Student: The target is a GAF domain-containing protein: MQKSFELHIKKVESLLRGDKKSALNSLVEYLRSNFRAYSWVGVYLLEGDTLVLNAWSGKKATEHTKIPIGMGLCGLAARTKQTVVVGDVSKDPRYLSCFPETKSEIVVPIIDSNGKVLGEIDIDSEELNAFDQSDKRFLEKVAEKLASFLSS

The starting minibinder is: RAAVLRQYFRMAARLPPAGRRKAERYLRRAEGADHRRFLYYTSKFAMALWDYGGANSARYVREYFRLQRLVV

The predicted pose of the binder on its target:
């Protein structure tokens, strides 16, 4: 368990090099491919008051490529600076549905060392309760590494 | 559910013609839909309120989320 976490983090670190766009694309593809429950993975970066989709991996493109900071679970994570985990999106009125198949969602804010929100990692699952404390801890570490990369 | 959809149609009527047509199309698809499709099409409607609401976009979207709590 701990060894698997460390190996994934080491791989993530190796992907976060060079060109930002290419690195983000590699990251989302890695997460999507290596975690069965991660049905769609995206990285949104904050531009003014708008979260702008910069990279994604999944079965379908989303139409929600620009999300105002006031909307949805992505907006909530950015405003509160806290990871948002929803085990059943059909019971959460804050949820903004990108895909009818989505049953659960995790949104992890990307926060730099000064506490500034740079964006977020957004992951949808077609399984209920797909994201536990292990996923939260892992994705928060990924977001930390991503924040360092984007700030360099 | 029907009362909330009536309010959503009234909100759609405030949009410019292209936005109104798009919003109403999504709302018609939400009528009679199962719960997951209802959430999907009302979410598309909410994005139309944002895209076409102009200076009122934030206000329309806040009204949407207030009403959505009544049906989720």
């Amino acid at each position: 368990m701990q060894k698997s976490f460390e190996l994934h983090i080491k791989k993530v670190e190796s992907l976060l090099r060079g060109d930002k766009k290419s690195a983000l694309n590699s990251l989302v593809e890695y997460l999507r491919s290596n975690f069965r429950a991660y049905s769609w993975v995206g990285v949104y970066l904050l531009e003014g008051d708008t979260l702008v989709l910069n990279a994604w991996s999944g079965k379908k493109a989303t139409e929600h490529t620009k999300i105002p900071i006031g909307m949805g679970l992505c907006g909530l994570a950015a405003r509160t600076k806290q990871t948002v985990v929803v085990g059943d999106v059909s019971k959460d009125p804050r949820y903004l549905s990108c895909f009818p198949e989505t049953k659960s969602e995790i949104v992890v804010p990307i926060i730099d060392s000064n506490g500034k929100v740079l964006g977020e990692i957004d992951i949808d699952s077609e399984e209920l309760n797909a994201f536990d404390q292990s996923d939260k801890r892992f994705l928060e570490k990924v977001a930390e590494k991503l924040a360092s990369f984007l700030s360099s | 559910r029907a009362a909330v959809l009536r309010q959503y149609f009234r909100m759609a009527a405030r949009l410019p013609p292209a936005g109104r047509r798009k919003a109403e199309r999504y709302l018609r698809r939400a009528e009679g839909a199962d719960h997951r499709r209802f959430l999907y099409y009302t979410s598309k409607f909410a994005m139309a309120l944002w895209d076409y609401g102009g200076a009122n976009s934030a206000r329309y979207v806040r009204e949407y989320f207030r009403l959505q709590r009544l049906v989720v």

All structures and outcomes here are computed, not measured in experiments.

Should the binder's Tyr40Ser and Ala46Lys mutant bind worse than the starting design, our first template?

Tutor: Yes, it is predicted to bind worse. On binder helix 3, Tyr40 lies against target Cys98, Phe99 and Pro100, while Ala46 grazes target Met71 and Leu96. The mutant cannot be placed reliably, so its contacts are unknown. Losing the ring or putting a charge beside hydrophobic residues could each hurt.

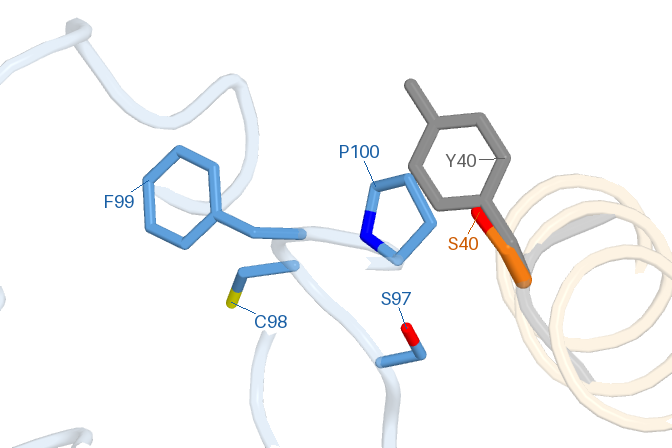
Tyr40Ser is overlaid on the template's pose, with the old side chain gray, the new one orange and target Ser97, Cys98, Phe99 and Pro100 blue. Here and below, any dashes link polar atoms that lie close in one sampled model; the discussion ignores those that don't recur across predictions.

Student: Good or bad for binding: His35Ser with Ala46Met?

Tutor: Bad, by prediction. His35, on binder helix 3, rests against target Ser90 and hydrogen-bonds to its backbone. No dependable arrangement emerges for the mutant. Serine may be too short to keep that bond, or methionine may crowd position 46.

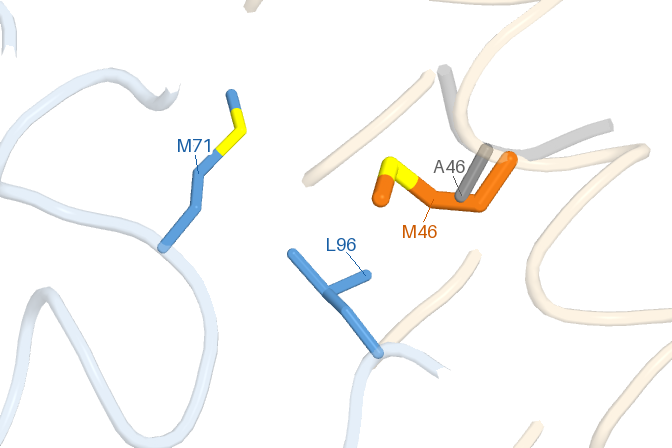
Ala46Met is shown with target Met71 and Leu96.

Student: Quick question: does Ser57Ala make the binder bind better?

Tutor: No, predicted binding stays about the same, and the template stands. Neither serine nor alanine at this helix 4 position keeps contact with the target, which probably explains why the hydroxyl is dispensable.

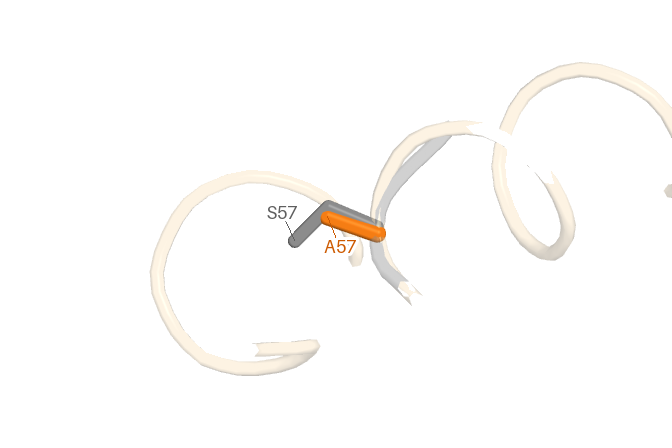
Ser57Ala is shown with no target residue close enough to draw.

Student: Should I worry that Ala46Arg with Ala48Thr might wreck binding?

Tutor: Yes, binding is predicted to worsen. Binder Ala48, also on helix 3, has no lasting target contact, and the mutant's placement is uncertain. A long, charged arginine may suit target Met71 and Leu96 poorly, but threonine also favors helices less than alanine does, so either edit could be responsible.

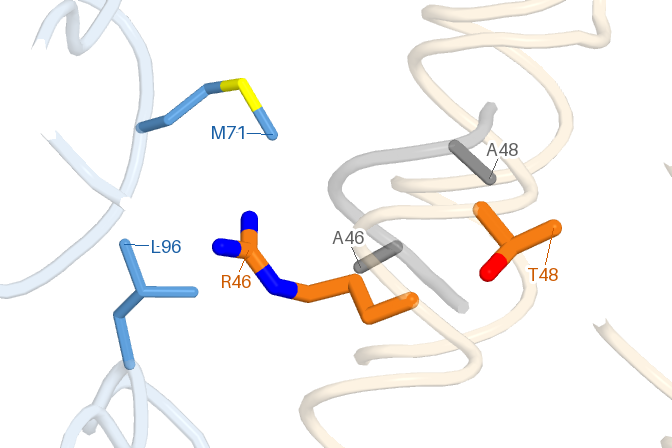
Ala46Arg and Ala48Thr are shown with target Met71 and Leu96.

Student: How does the Leu39Gly and Val72Met mutant fare against the template?

Tutor: It fares worse in the predictions, with no clear bound position. Binder Leu39 on helix 3 touches target Ser90, and the binder's terminal Val72 sits against target Lys91, Asp92 and Pro93. Glycine removes a side chain and may loosen the helix, while methionine may fit less neatly than compact valine.

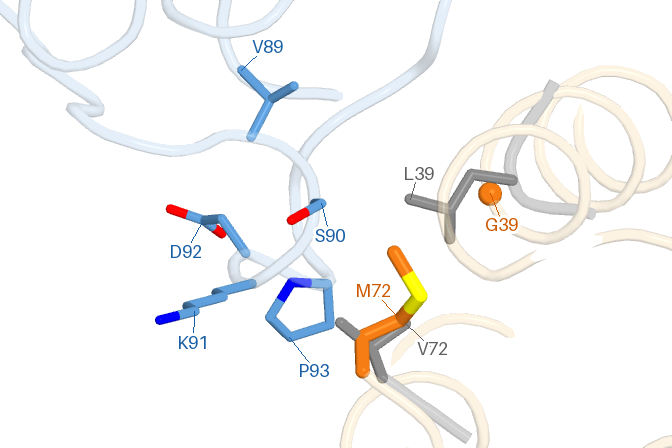
Val72Met and Leu39Gly are shown with target Val89 through Pro93.

Student: To decide what to keep, should we expect Leu39Ile to bind worse than the template?

Tutor: No, it is expected to bind better, and it becomes the template. Binder Ile39 keeps the contact with target Ser90 and adds target Tyr95. Isoleucine is the same size as leucine but branches nearer the backbone, a shape that seems to fit this spot better.

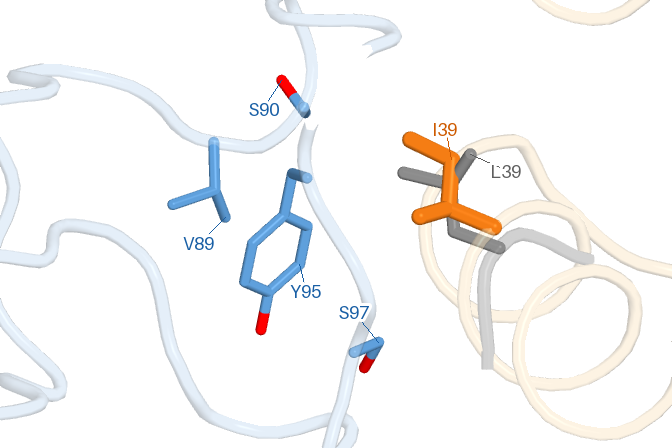
Leu39Ile is shown with target Val89, Ser90, Tyr95 and Ser97.

Student: Trp50Leu with Phe65Gln: good or bad?

Tutor: Bad for predicted binding. Trp50 on binder helix 3 covers target Pro68 and Met71, and Phe65 on helix 4 meets target Met71 and Arg94. The mutant gives no trustworthy contacts, but it removes two rings around the same methionine, plausibly thinning the hydrophobic cover there.

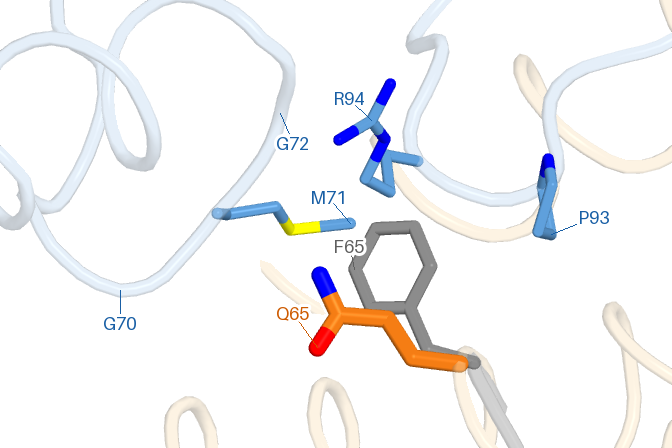
Phe65Gln is shown with target Met71, Gly72, Pro93 and Arg94.

Student: Does Arg36Lys with Ala46Gly improve binding?

Tutor: No, modelled binding is far worse, and the mutant's position is unresolved. Arg36 on binder helix 3 hydrogen-bonds to the backbone of target Thr102 and leans on target Lys103. Lysine keeps the charge but may lack the reach and bonding geometry. Glycine at 46 could also destabilize the helix.

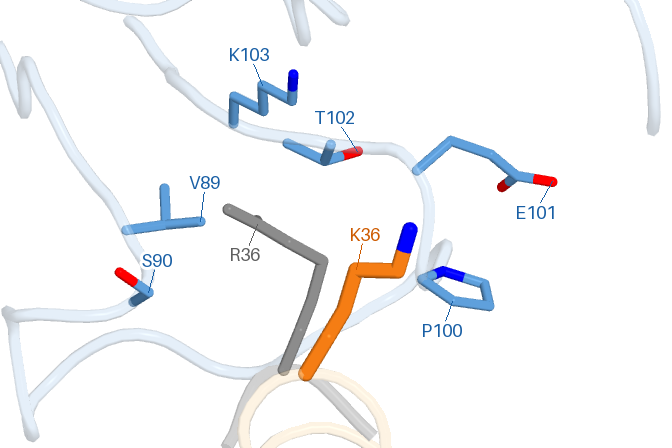
Arg36Lys is shown with target Ser90, Pro100, Thr102 and Lys103.

Student: Is there reason to worry about Arg36Ser, Phe65Leu and Arg69Gly together?

Tutor: Yes, binding is expected to weaken. Arg69 on binder helix 4 touches target Pro93, so all three edits shrink side chains that meet the target. Lost contact is a reasonable guess, though there is no reliable model of this complex and no way to single out one edit.

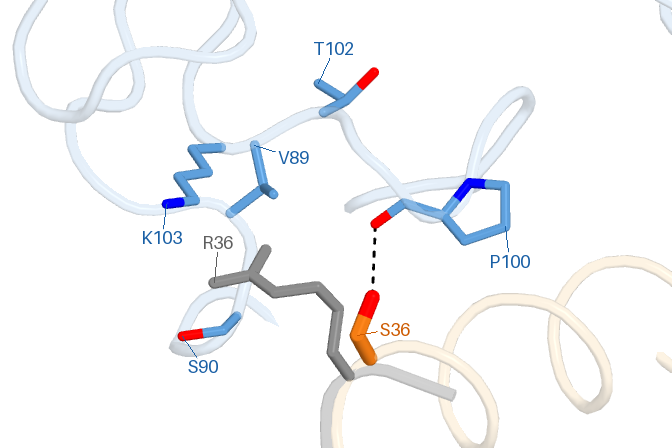
Arg36Ser is shown with target Ser90, Pro100, Thr102 and Lys103.

Student: How does the mutant with Ser43Gln, Ala46Gly and Arg69Leu fare?

Tutor: Far worse than the template, as computed. Ser43 on binder helix 3 nestles against target Leu96 and Ser97, hydrogen-bonding to the latter's backbone. Glutamine may be too large there, but the new contacts cannot be read. Both mutants carrying Ala46Gly drop sharply, so glycine is also a suspect.

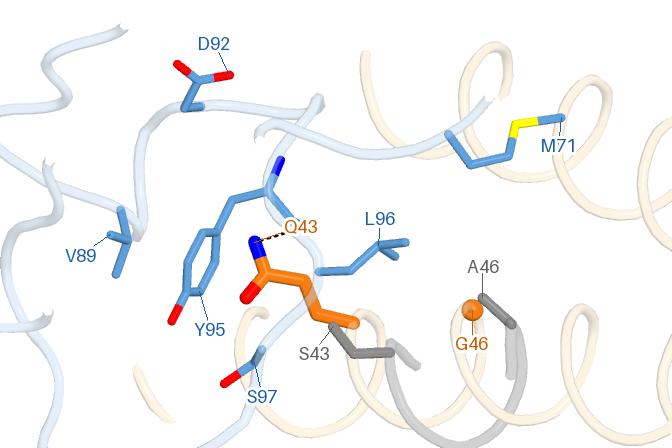
Ser43Gln and Ala46Gly are shown with target Met71, Tyr95, Leu96 and Ser97.

Student: Should the Tyr26Lys and Phe65Tyr mutant bind worse than the template?

Tutor: No, it is predicted to bind better, and both edits join Ile39 in the template. Binder Tyr65 keeps the contact with target Arg94, gives up that with Met71 and gains a hydrogen bond to the backbone of target Gly72. Binder Lys44 also gains one to target His64. Position 26, on binder helix 2, makes no steady contact before or after, so the added hydroxyl is the likelier cause, though it isn't tested alone.

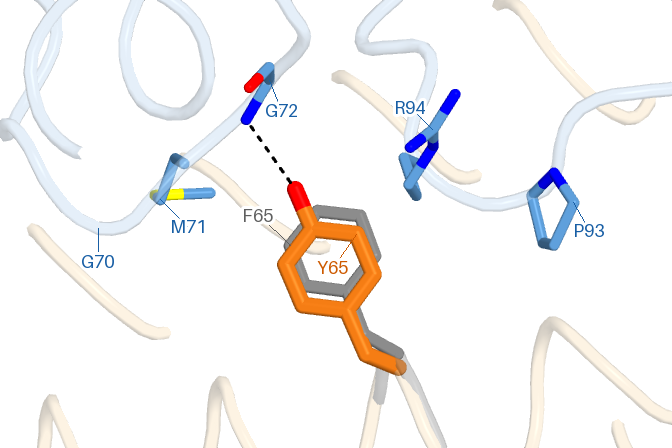
Phe65Tyr is shown with target Met71, Gly72, Pro93 and Arg94.

Student: Good or bad for binding: Trp50Val?

Tutor: Neither, by prediction, so the template keeps tryptophan. Valine reaches the same target residues, Pro68 and Met71, which suggests that a small hydrophobic side chain is enough here.

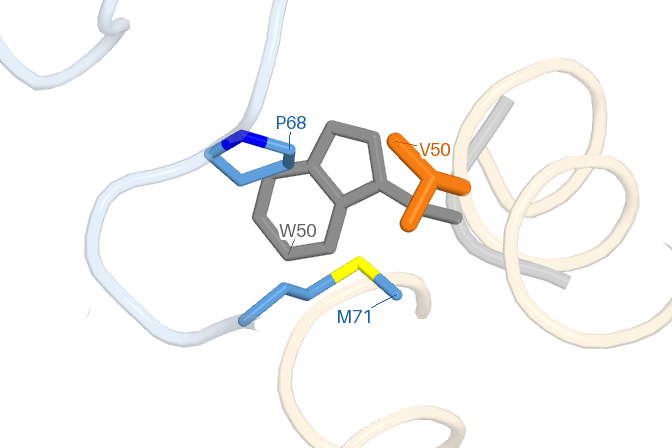
Trp50Val is shown with target Pro68 and Met71.

Student: Do Ala46Trp and Met47Gln make it bind better?

Tutor: No, it is predicted to bind far worse, without settling into a clear position. Met47 on binder helix 3 lies among target His64, Met71 and Leu96, while Ala46 now only brushes Met71. Glutamine brings a polar amide to a largely hydrophobic patch, and tryptophan may not fit next door. Either could explain the drop.

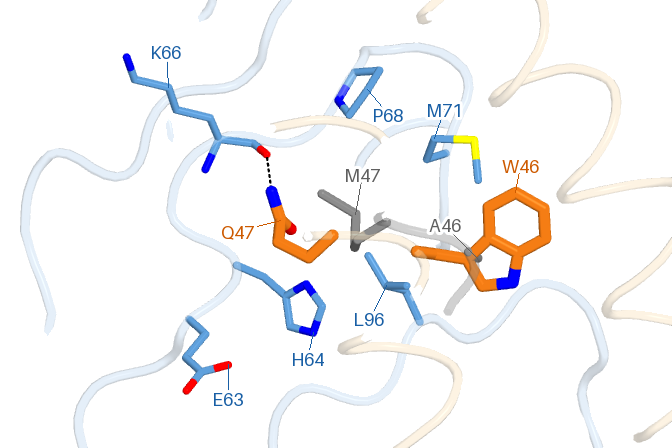
Met47Gln and Ala46Trp are shown with target His64, Pro68, Met71 and Leu96.

Student: Should I be worried about Tyr65Met?

Tutor: Yes, predicted binding falls a long way. Binder Met65 still touches target Arg94, but the hydrogen bond to target Gly72 disappears, as does the contact of binder Arg37 with target Pro100. This single edit shows that position 65 matters, probably because a rigid ring holds the hydroxyl against the target backbone.

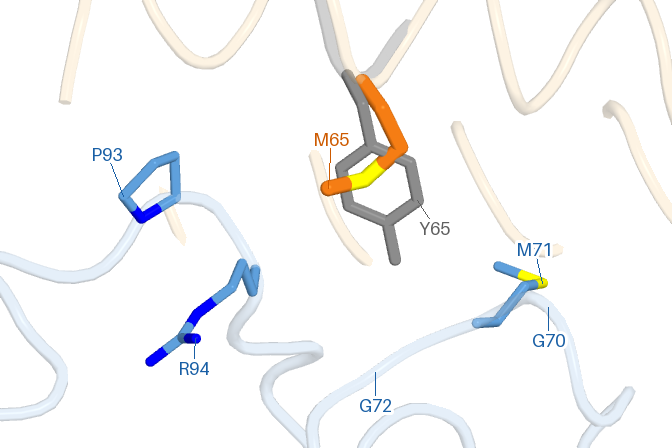
Tyr65Met is shown with target Met71, Gly72, Pro93 and Arg94.

Student: How does Ala13Arg with Thr42Val compare with the template?

Tutor: It is predicted to fare better, and both edits carry forward. Neither binder position, 13 on helix 1 or 42 on helix 3, consistently touches the target before or after. The contacts don't explain this gain.

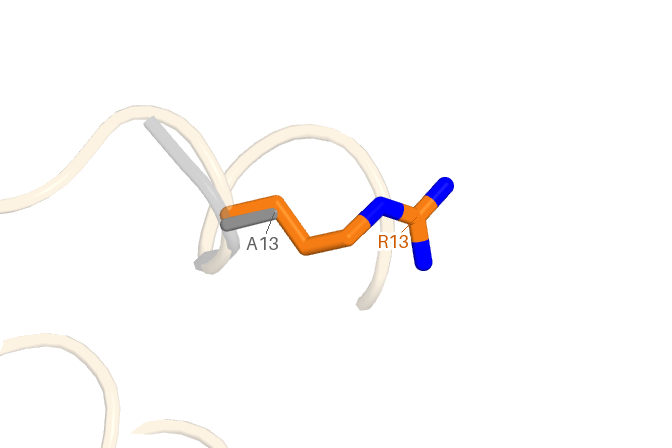
Ala13Arg is shown with no target residue near enough to draw.

Student: Would you expect Arg37Val, Trp50Val and Gln68Phe together to bind worse than the template?

Tutor: No, predicted binding improves, and this mutant becomes the template. On binder helix 4, Gln68 only skims target Pro93, whereas Phe68 sits against both Pro93 and Tyr95. Binder Tyr65 gains a hydrogen bond to the backbone of target Tyr95, and Val50 retains target Pro68 and Met71. In exchange, binder position 37 on helix 3 lets go of target Pro100, Tyr40 of target Ser97, and Arg69 of target Pro93. The new ring is a plausible source of the gain, since Trp50Val alone is neutral in an earlier template, but its effect isn't separated from the other edits.

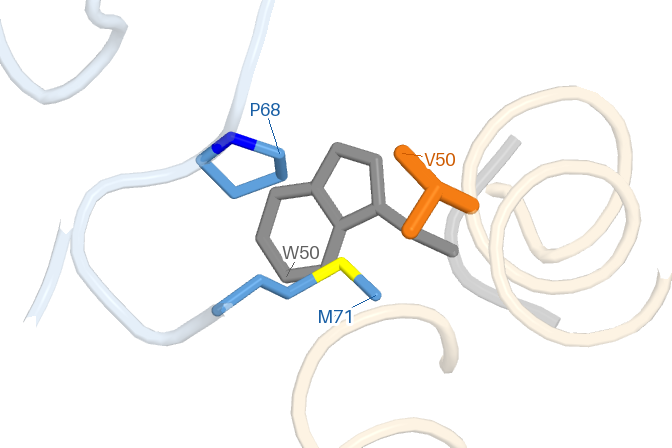
Trp50Val is shown beside target Pro68 and Met71.

Student: Met47Leu with Tyr65Gln: good or bad?

Tutor: Very bad, according to the prediction. Binder Tyr65 now contacts target Met71 and Arg94 and bonds to the backbones of Gly72 and Tyr95. Glutamine can form hydrogen bonds but lacks the ring and its reach. Branched leucine may also fit target His64, Met71 and Leu96 less well than flexible methionine. Both ideas are inferences, as the mutant has no dependable placement.

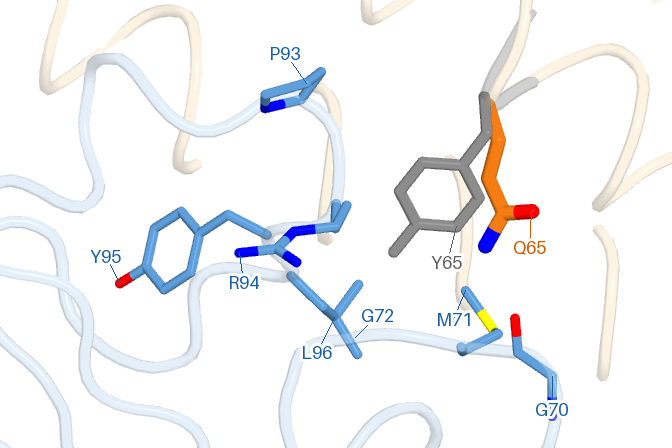
Tyr65Gln is overlaid on the template's pose, with target Met71, Gly72, Arg94 and Tyr95.

Student: Which design comes out best overall?

Tutor: The one carrying Ala13Arg, Tyr26Lys, Arg37Val, Leu39Ile, Thr42Val, Trp50Val, Phe65Tyr and Gln68Phe. It is predicted to bind far better than the start, with a well-defined interface. Its sequence is: RAAVLRQYFRMARRLPPAGRRKAERKLRRAEGADHRVFIYYVSKFAMALVDYGGANSARYVREYYRLFRLVV

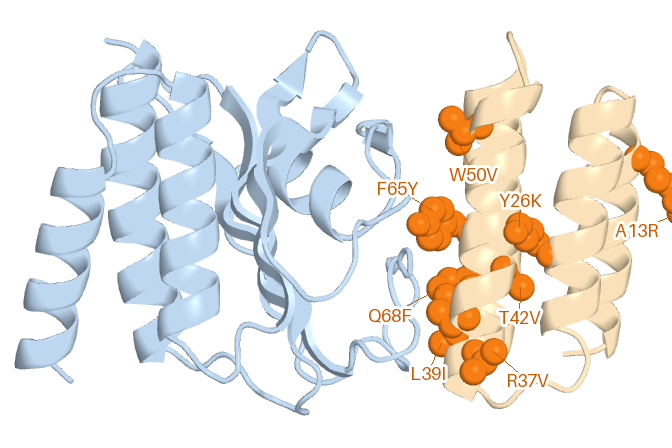
The final complex is shown with the target pale blue, the binder pale orange and side chains that differ from the start as orange spheres.

Student: What does this target want from a binder?

Tutor: The predictions favor hydrophobic contact from binder helices 3 and 4, combined with hydrogen bonds to the target's backbone. The clearest evidence, from single edits, supports isoleucine at 39, against target Ser90 and Tyr95, and tyrosine at 65, which ends up bonding to target Gly72 and Tyr95.

Around target Met71, the best design places Met47, Val50 and Val61, and position 50 accepts tryptophan too. Binder Tyr40 covers target Cys98 through Pro100, while Phe68 and Val72 meet target Pro93. Binder His35, Arg36 and Ser43 bond to the backbones of target Ser90, Thr102 and Ser97, respectively, and the positive Arg36 and Lys44 form salt bridges with target Asp88 and Glu63.

The predictions argue against giving up the ring at 65. Less certainly, because those edits come in combinations, they disfavor shortening 35, 36 or 40, enlarging Ser43, replacing Met47 or putting glycine into the interface helices. They also favor leaving alanine at 46, since every mutant with a larger or smaller residue there fares worse.